Engineer: The target is a nucleotidyltransferase family protein from Actinomycetes, possibly a single domain of it: MRPSVLLRARRDEVLAALARIGAKDPWVFGSVARGEDDPGSDLDLLVTFPPDADIVTLLTLEEELAKILTVPVDVVSSGSSGRVLDRARAEAVPL

The starting binder is a nanobody: QVQLVESGGGLVQPGRSLRLSCAASGYDFSEKGFAWYRQAPGKQRELVASISFIGITEYADSVKGRFTISRDNGKNTVYLQMNSLKPEDTAVYYCNVKNRNYWGQGTQVTVSS

This is the structural model for those sequences.
């Protein structure tokens, strides 16, 4: 099943998981944001983490979301910088 | 099914450097995020560094500023450059695809005088 369909079906569970760790402002980017996802696609999220979040927080969230959605999830912090993040922001749509 | 082969470990003196490699096969490397983990004797496996499919990196506080994760999509390889090595970095190092539970044999890094 496409990640876009699974995300729509489980949106409230995803938002609850973000809220539990204090993460905010979720945006979707990549193939899902472009409407080009297929069953093999990952879900790509841009998320604002609280200041005390670390790498463990990020990967734990990815694992939790992957369980909820039954697809791989790659989470990128909005606090990151660089041209790669600028491209992700350009295509991002609100969750 | 993905296969991941770690290499580049060895015995080095404190303050020296090593570069670990993780060769991936069996699926579309360029669309996956990767992470390096390590496990010291008697301790739980811990996350060291991660890299997203678009190249964004994150590091554990214990290695930040000393270790650099990178990827070469043309070679289907993930690297861990480990500088200023300390005895505390002694562990078996594993790479993995993020959100996957595929563990190989790893590569041993020993930092000792």
């Amino acid at each position: 099943m496409r990640p876009s369909v699974l995300l729509r079906a489980r949106r409230d569970e995803v938002l609850a998981a973000l809220a539990r760790i204090g993460a905010k402002d979720p945006w979707v980017f990549g193939s899902v944001a472009r409407g080009e996802d297929d069953p093999g696609s990952d879900l790509d999220l841009l998320v604002t983490f609280p200041p005390d979040a670390d790498i463990v927080t990020l990967l734990t969230l990815e694992e939790e979301l992957a369980k909820i959605l039954t697809v791989p999830v790659d989470v990128v912090s909005s606090g990151s910088s660089g041209r790669v993040l600028d491209r992700a922001r350009a295509e991002a749509v609100p969750l | 099914q993905v296969q991941l082969v770690e290499s580049g470990g060895g015995l080095v003196q404190p303050g020296r450097s090593l570069r670990l490699s993780c060769a991936a096969s069996g699926y579309d490397f360029s669309e996956k995020g990767f992470a390096w983990y390590r496990q010291a004797p008697g301790k739980q496996r811990e996350l060291v560094a991660s890299i997203s499919f678009i190249g964004i990196t994150e590091y554990a506080d214990s290695v930040k500023g000393r270790f650099t994760i990178s990827r070469d999509n043309g070679k289907n390889t993930v690297y861990l450059q480990m500088n200023s090595l300390k005895p505390e970095d002694t562990a078996v190092y594993y790479c993995n695809v993020k959100n996957r539970n595929y563990w190989g044999q790893g590569t041993q890094v020993t930092v000792s005088s």

Which part of the target matters here?

Analyst: The site includes a helical stretch with hydrophobic Ile55, Val56, Leu58 and Leu59, followed by acidic Glu62 and Glu63. The target's strands contribute Asp44, Asp74 and Val76, and its loops Phe29, Asp42 and Val84. Numbering is sequential along each chain and follows no antibody scheme. Every structure and binding outcome here is computed, not measured.

Engineer: The starting nanobody is our baseline until a variant beats it. What does S52Y, in the binding loop CDR2, do?

Analyst: The baseline has no reliable placement on the target, so Ser52 has no contacts to assign. With tyrosine, predicted binding is reduced. The placement stays uncertain, leaving no structural explanation.

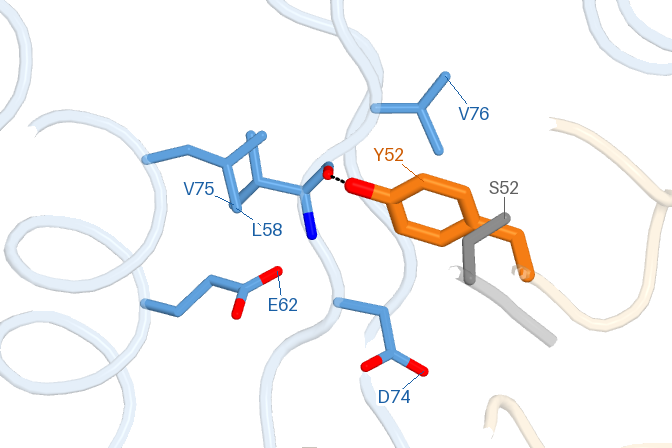
S52Y near target Glu62, Asp74 and Val76, with the old side chain in gray, the new one in orange and target residues in blue. In every panel, a dashed line is a polar contact in that particular model; a bond that most other predictions lack is treated as absent in the text.

Engineer: What about K98R, in CDR3?

Analyst: Lys98 likewise has no dependable partners. The variant is expected to be a weaker binder. Arginine keeps the positive charge on a broader group, but without a settled pose the cause is unclear.

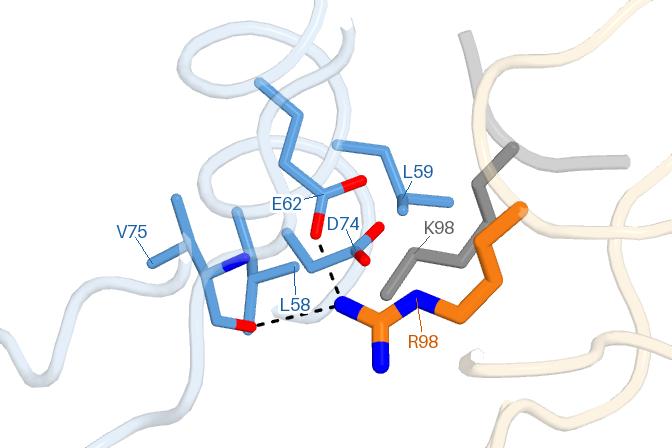
K98R with target Leu59, Glu62 and Asp74.

Engineer: And R100H, in the same loop?

Analyst: What Arg100 touches is unknown, and the substitution reduces predicted binding. Histidine is shorter and mostly neutral, though the model is too uncertain to say whether either property matters.

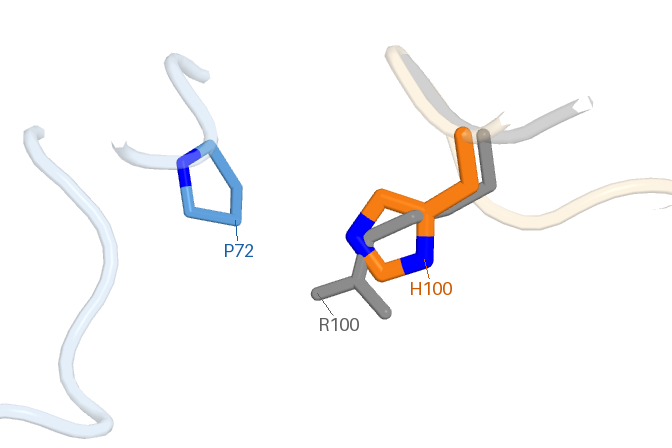
R100H with target Pro72.

Engineer: How does an aromatic ring at position 98 fare, with K98Y?

Analyst: This replaces the same unplaced lysine, and predicted binding is reduced. No convincing pose emerges. Lost charge cannot explain both results here, since arginine keeps it.

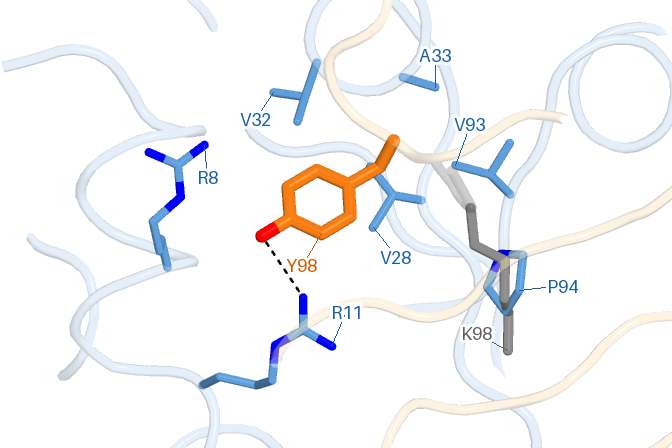
K98Y, with the old binder laid onto the new pose, near target Arg8, Arg11 and Val32.

Engineer: E58D shortens an acidic side chain in CDR2. What follows?

Analyst: The binder's Glu58 has no trustworthy contacts in this baseline. Aspartate gives a weaker predicted binder, and how it would sit on the target remains unresolved.

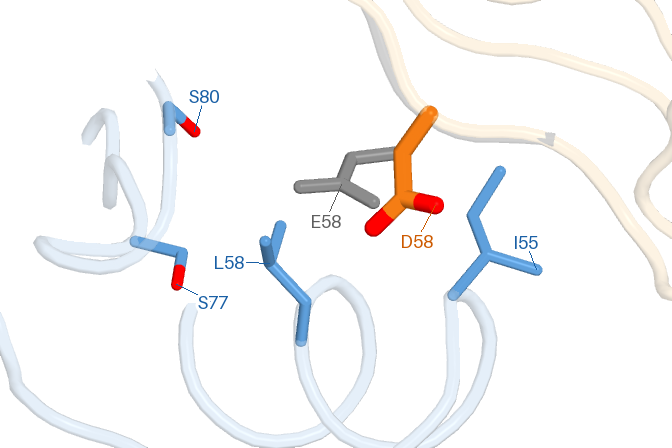
E58D with target Ile55, Leu58, Ser77 and Ser80.

Engineer: What does K32R do in CDR1?

Analyst: The partners of Lys32 are undetermined. Predicted binding is reduced despite the conserved charge, and there is no reliable complex to show why.

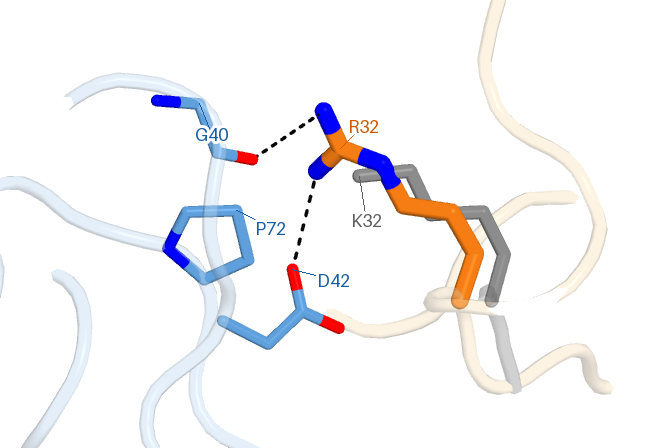
K32R with target Gly40, Asp42 and Pro72.

Engineer: And E31D, next door?

Analyst: Glu31 cannot be placed against the target either. This variant is expected to bind more weakly, again with an uncertain pose. The starting sequence remains the baseline.

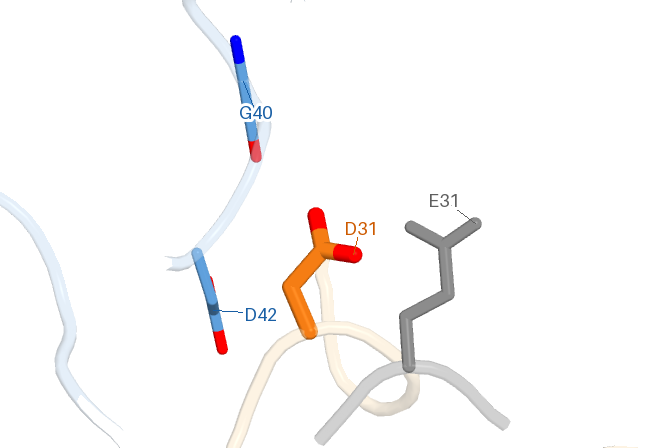
E31D with target Gly40 and Asp42.

Engineer: F53K trades an aromatic ring in CDR2 for a positive charge. How does that fare?

Analyst: Phe53 has no assignable contacts. With lysine, predicted binding is improved, and the nanobody now adopts a well-defined pose. Lys53 forms a salt bridge with target Asp44, which suggests that this acidic patch suits a cation better than a hydrophobic ring. F53K joins the baseline.

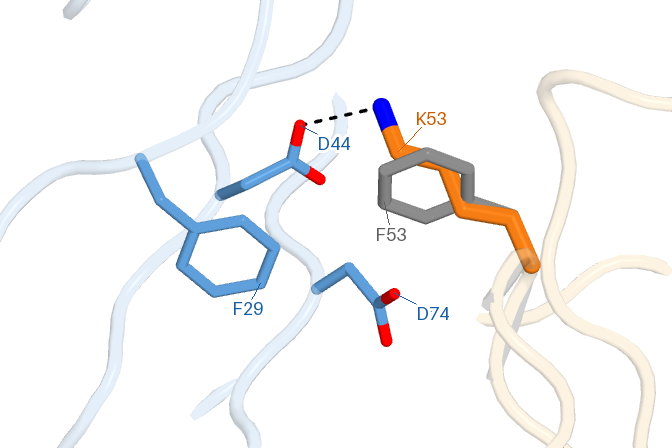
F53K with target Phe29, Asp44 and Asp74.

Engineer: What does E58D do on this background?

Analyst: The binder's Glu58 now rests against target Ile55 and Leu58. Shortening it reduces predicted binding, and the pose becomes unreliable. Glutamate's extra methylene may supply packing while holding the charge clear of those hydrophobic side chains. Glu58 stays.

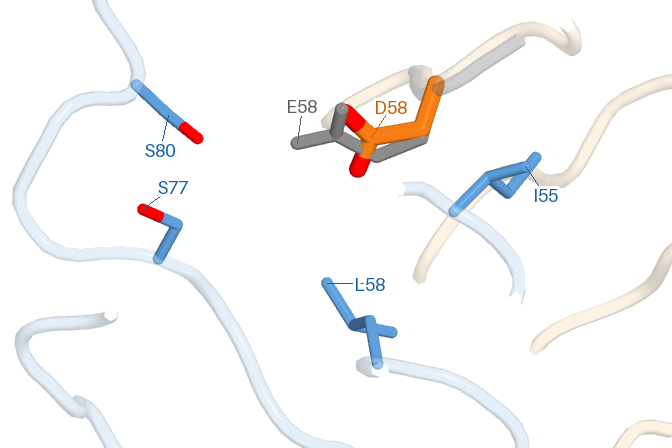
E58D beside target Ile55, Leu58, Ser77 and Ser80.

Engineer: And K53N, which is polar but neutral?

Analyst: It replaces the lysine paired with target Asp44. The variant is expected to be a weaker binder and has no dependable placement. Neither asparagine nor phenylalanine can form a salt bridge, so charge and reach probably explain the preference for Lys53, which is kept.

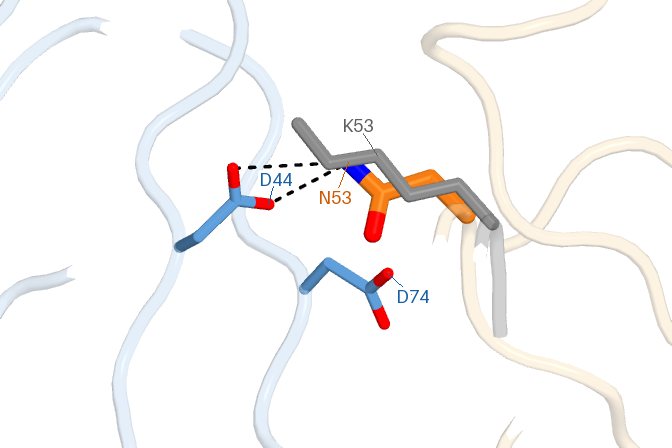
K53N with target Asp44 and Asp74.

Engineer: What happens with S50I, in CDR2?

Analyst: Ser50 lies against target Leu59. Predicted binding is improved by the substitution. Ile50 contacts target Ile55 and Leu58 instead, while the binder's framework Leu47 gains target Val56 and its Asn99 loses packing against target Glu62. A branched hydrocarbon probably covers the hydrophobic face of the helix better than a small hydroxyl does. S50I is carried forward.

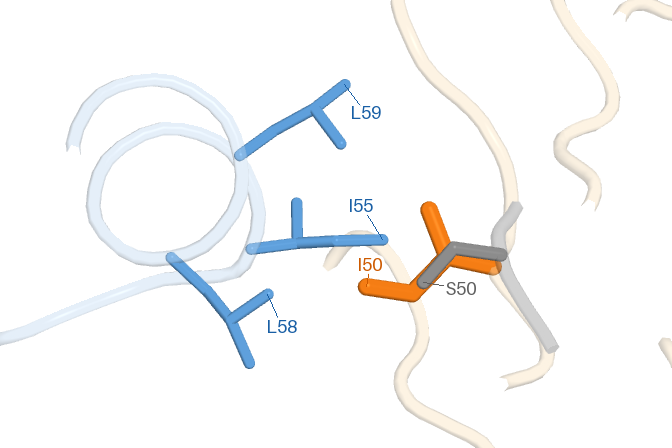
S50I with target Ile55, Leu58 and Leu59.

Engineer: How about N99S, in CDR3?

Analyst: Asn99 sits against target Leu59 and hydrogen-bonds to its backbone. Predicted binding is essentially unchanged. Serine only grazes target Leu59 and Glu63, so the asparagine's contacts seem to bring little net benefit. The baseline keeps Asn99.

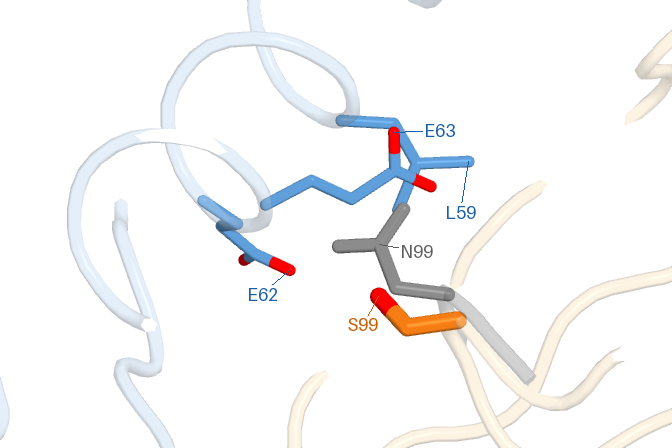
N99S with target Leu59, Glu62 and Glu63.

Engineer: What does I54Y do in CDR2?

Analyst: Ile54 contacts target Phe29 and Val84. Tyrosine leaves predicted binding about the same, although it keeps both contacts and adds packing and a hydrogen bond with target Asp44. The new bond may only repay the cost of stripping water from the two polar groups. Ile54 stays.

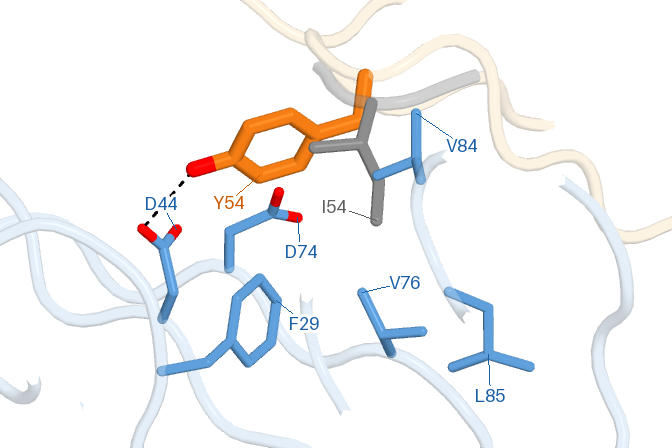
I54Y with target Phe29, Asp44 and Val84.

Engineer: And Y59L, further along that loop?

Analyst: The binder's Tyr59 only brushes target Ile55. Predicted binding is unchanged, and leucine makes the same marginal contact, as might be expected at the rim of an interface. The binder's Lys53 also loses a salt bridge that it has in the baseline with target Asp42, at no evident net cost. The substitution is not kept.

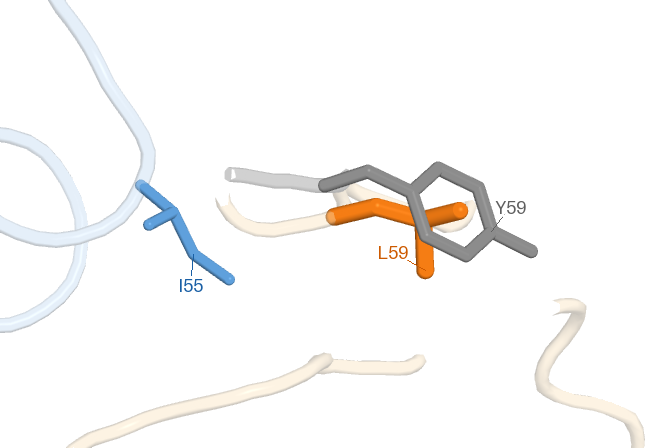
Y59L with target Ile55.

Engineer: One variant combines I56F in CDR2 with N99H in CDR3. How does the pair do?

Analyst: The binder's Ile56 touches target Val76, Val84 and Leu85, while Asn99 has its packing and backbone hydrogen bond with target Leu59. The double variant is expected to be a stronger binder and becomes the baseline.

Phe56 lies against target Leu58, Val76, Ser77 and Ser80. His99 contacts target Leu59, Glu62 and Glu63 and hydrogen-bonds to both glutamates. Histidine's ring nitrogens plausibly suit that acidic pair, but the substitutions arrive together, so neither can take the credit alone.

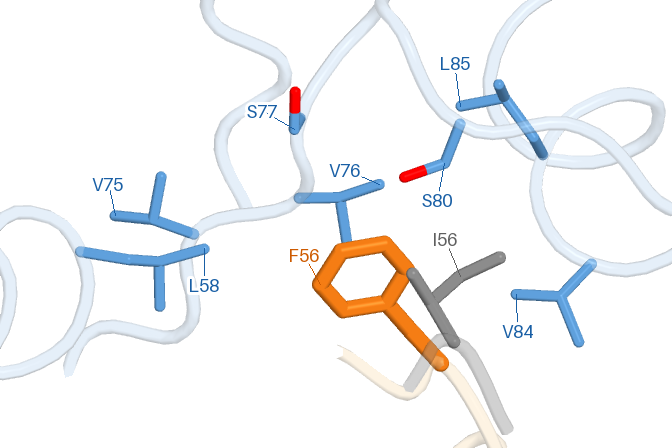
I56F with target Leu58, Val76, Ser77, Ser80, Val84 and Leu85.

Engineer: What if that phenylalanine becomes leucine, F56L?

Analyst: That removes the ring lying against target Leu58, Val76, Ser77 and Ser80. Predicted binding is reduced. Leu56 reaches target Val76 and Val84, and its shape may fit this spot less well, though one comparison does not establish what the position needs. The baseline stands.

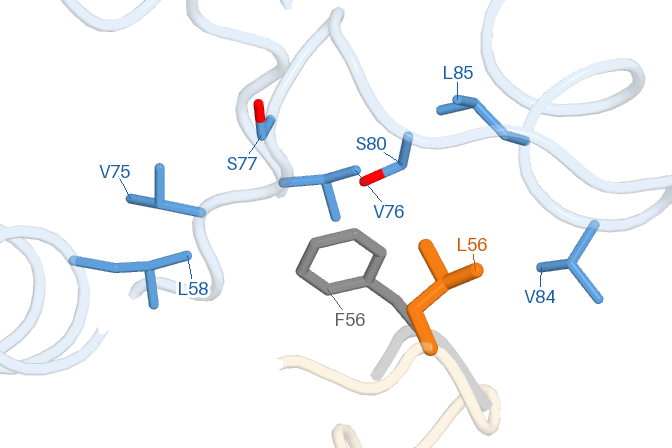
F56L with target Leu58, Val76, Ser80 and Val84.

Engineer: Back in CDR3, what does K98W do?

Analyst: Lys98 now runs alongside target Leu59 and forms salt bridges with target Glu62 and Asp74. The variant is expected to be a far weaker binder. Tryptophan keeps the Leu59 contact and hydrogen-bonds to Glu62, but both salt bridges disappear. A bulky neutral ring is probably a poor substitute for a cation between two carboxylates. Arginine and tyrosine also do worse in the uncertain starting background, so lysine's slender shape may matter along with its charge. Lys98 is retained.

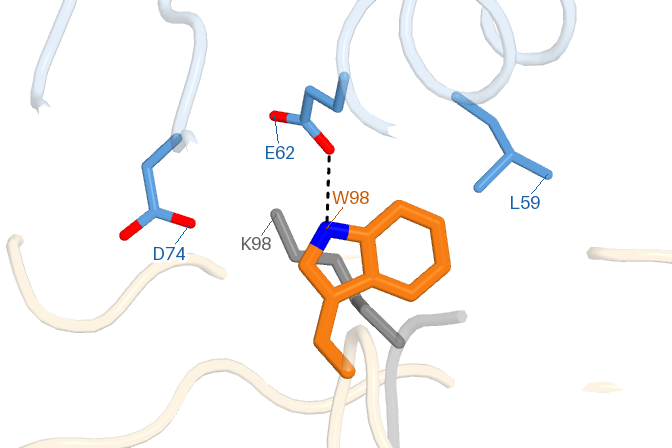
K98W with target Leu59, Glu62 and Asp74.

Engineer: And F56S, a small polar residue in CDR2?

Analyst: The comparison is again with Phe56 and its contacts to target Leu58, Val76, Ser77 and Ser80. With serine, predicted binding is improved, and this becomes the baseline. Ser56 only skims target Val76, Ser80 and Val84, while the binder's Ile54 shifts from target Val84 to Val76.

Serine beats phenylalanine, which beats leucine, so neither size nor hydrophobicity gives a simple rule. A small residue may let the loop settle differently, but the contacts do not fully explain the order.

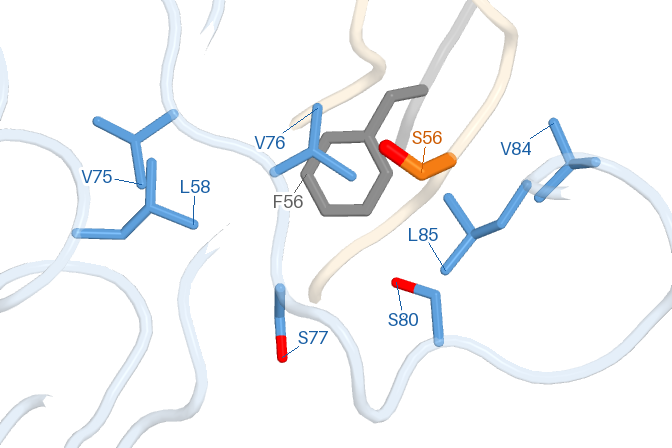
F56S with target Val76, Ser77, Ser80 and Val84.

Engineer: How does S52Y fare against this baseline?

Analyst: Ser52 makes only glancing contact with target Val76. This time predicted binding is about unchanged. Tyr52 packs against target Asp74, Val75 and Val76, and hydrogen-bonds to target Glu62 and the backbone of Val75. The binder's His99 gains contacts with target Pro72 and Val73, including a hydrogen bond to the latter's backbone.

Meanwhile, the binder's Leu47 loses target Val56, and its Lys98 and His99 both lose target Leu59. Those losses on the helix appear to offset the gains, and Ser52 stays.

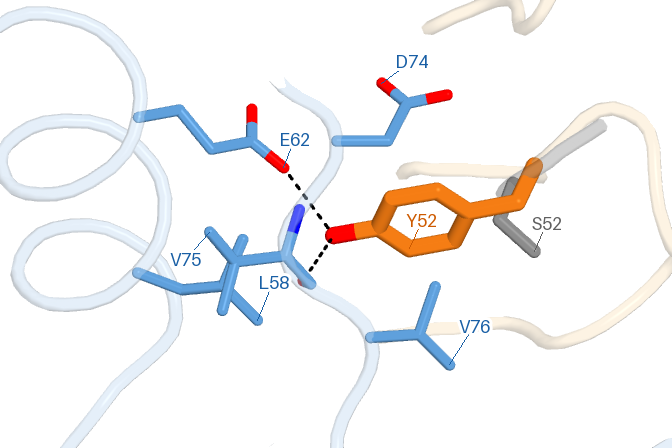
S52Y with target Glu62, Asp74, Val75 and Val76.

Engineer: Which design comes out best overall?

Analyst: The one carrying S50I, F53K, I56S and N99H relative to the start, with position 56 reaching serine by way of phenylalanine. It has a confidently modelled interface and is expected to be a far stronger binder than the starting nanobody.

Its sequence is: QVQLVESGGGLVQPGRSLRLSCAASGYDFSEKGFAWYRQAPGKQRELVAIISKIGSTEYADSVKGRFTISRDNGKNTVYLQMNSLKPEDTAVYYCNVKHRNYWGQGTQVTVSS

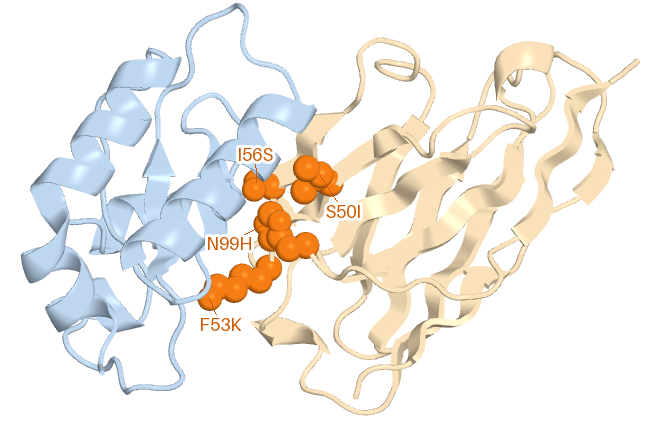
The whole final complex, with the target in pale blue, the binder in pale orange and the side chains that differ from the start as orange spheres.

Engineer: So what does this target want from a binder?

Analyst: The predictions favor lysines facing its acidic patches: binder Lys53 against target Asp42 and Asp44, and binder Lys98 between target Glu62 and Asp74. The binder's His99 adds hydrogen bonds to target Glu62 and Glu63, although its separate contribution is unknown.

They also favor aliphatic side chains over the hydrophobic surfaces. The binder's Leu47 and Ile50 together cover target Ile55, Val56, Leu58 and Leu59, and its Ile54 meets target Phe29 and Val76. At binder position 58, glutamate reaches target Ile55 and is preferred to the shorter aspartate. At binder position 56, serine does best despite making little contact.

The changes to avoid, by these predictions, are neutral replacements for either lysine, especially tryptophan at 98, along with aspartate at 58 and leucine at 56. Extra contacts alone are not enough: tyrosines at binder positions 52 and 54 add hydrogen bonds without improving predicted binding.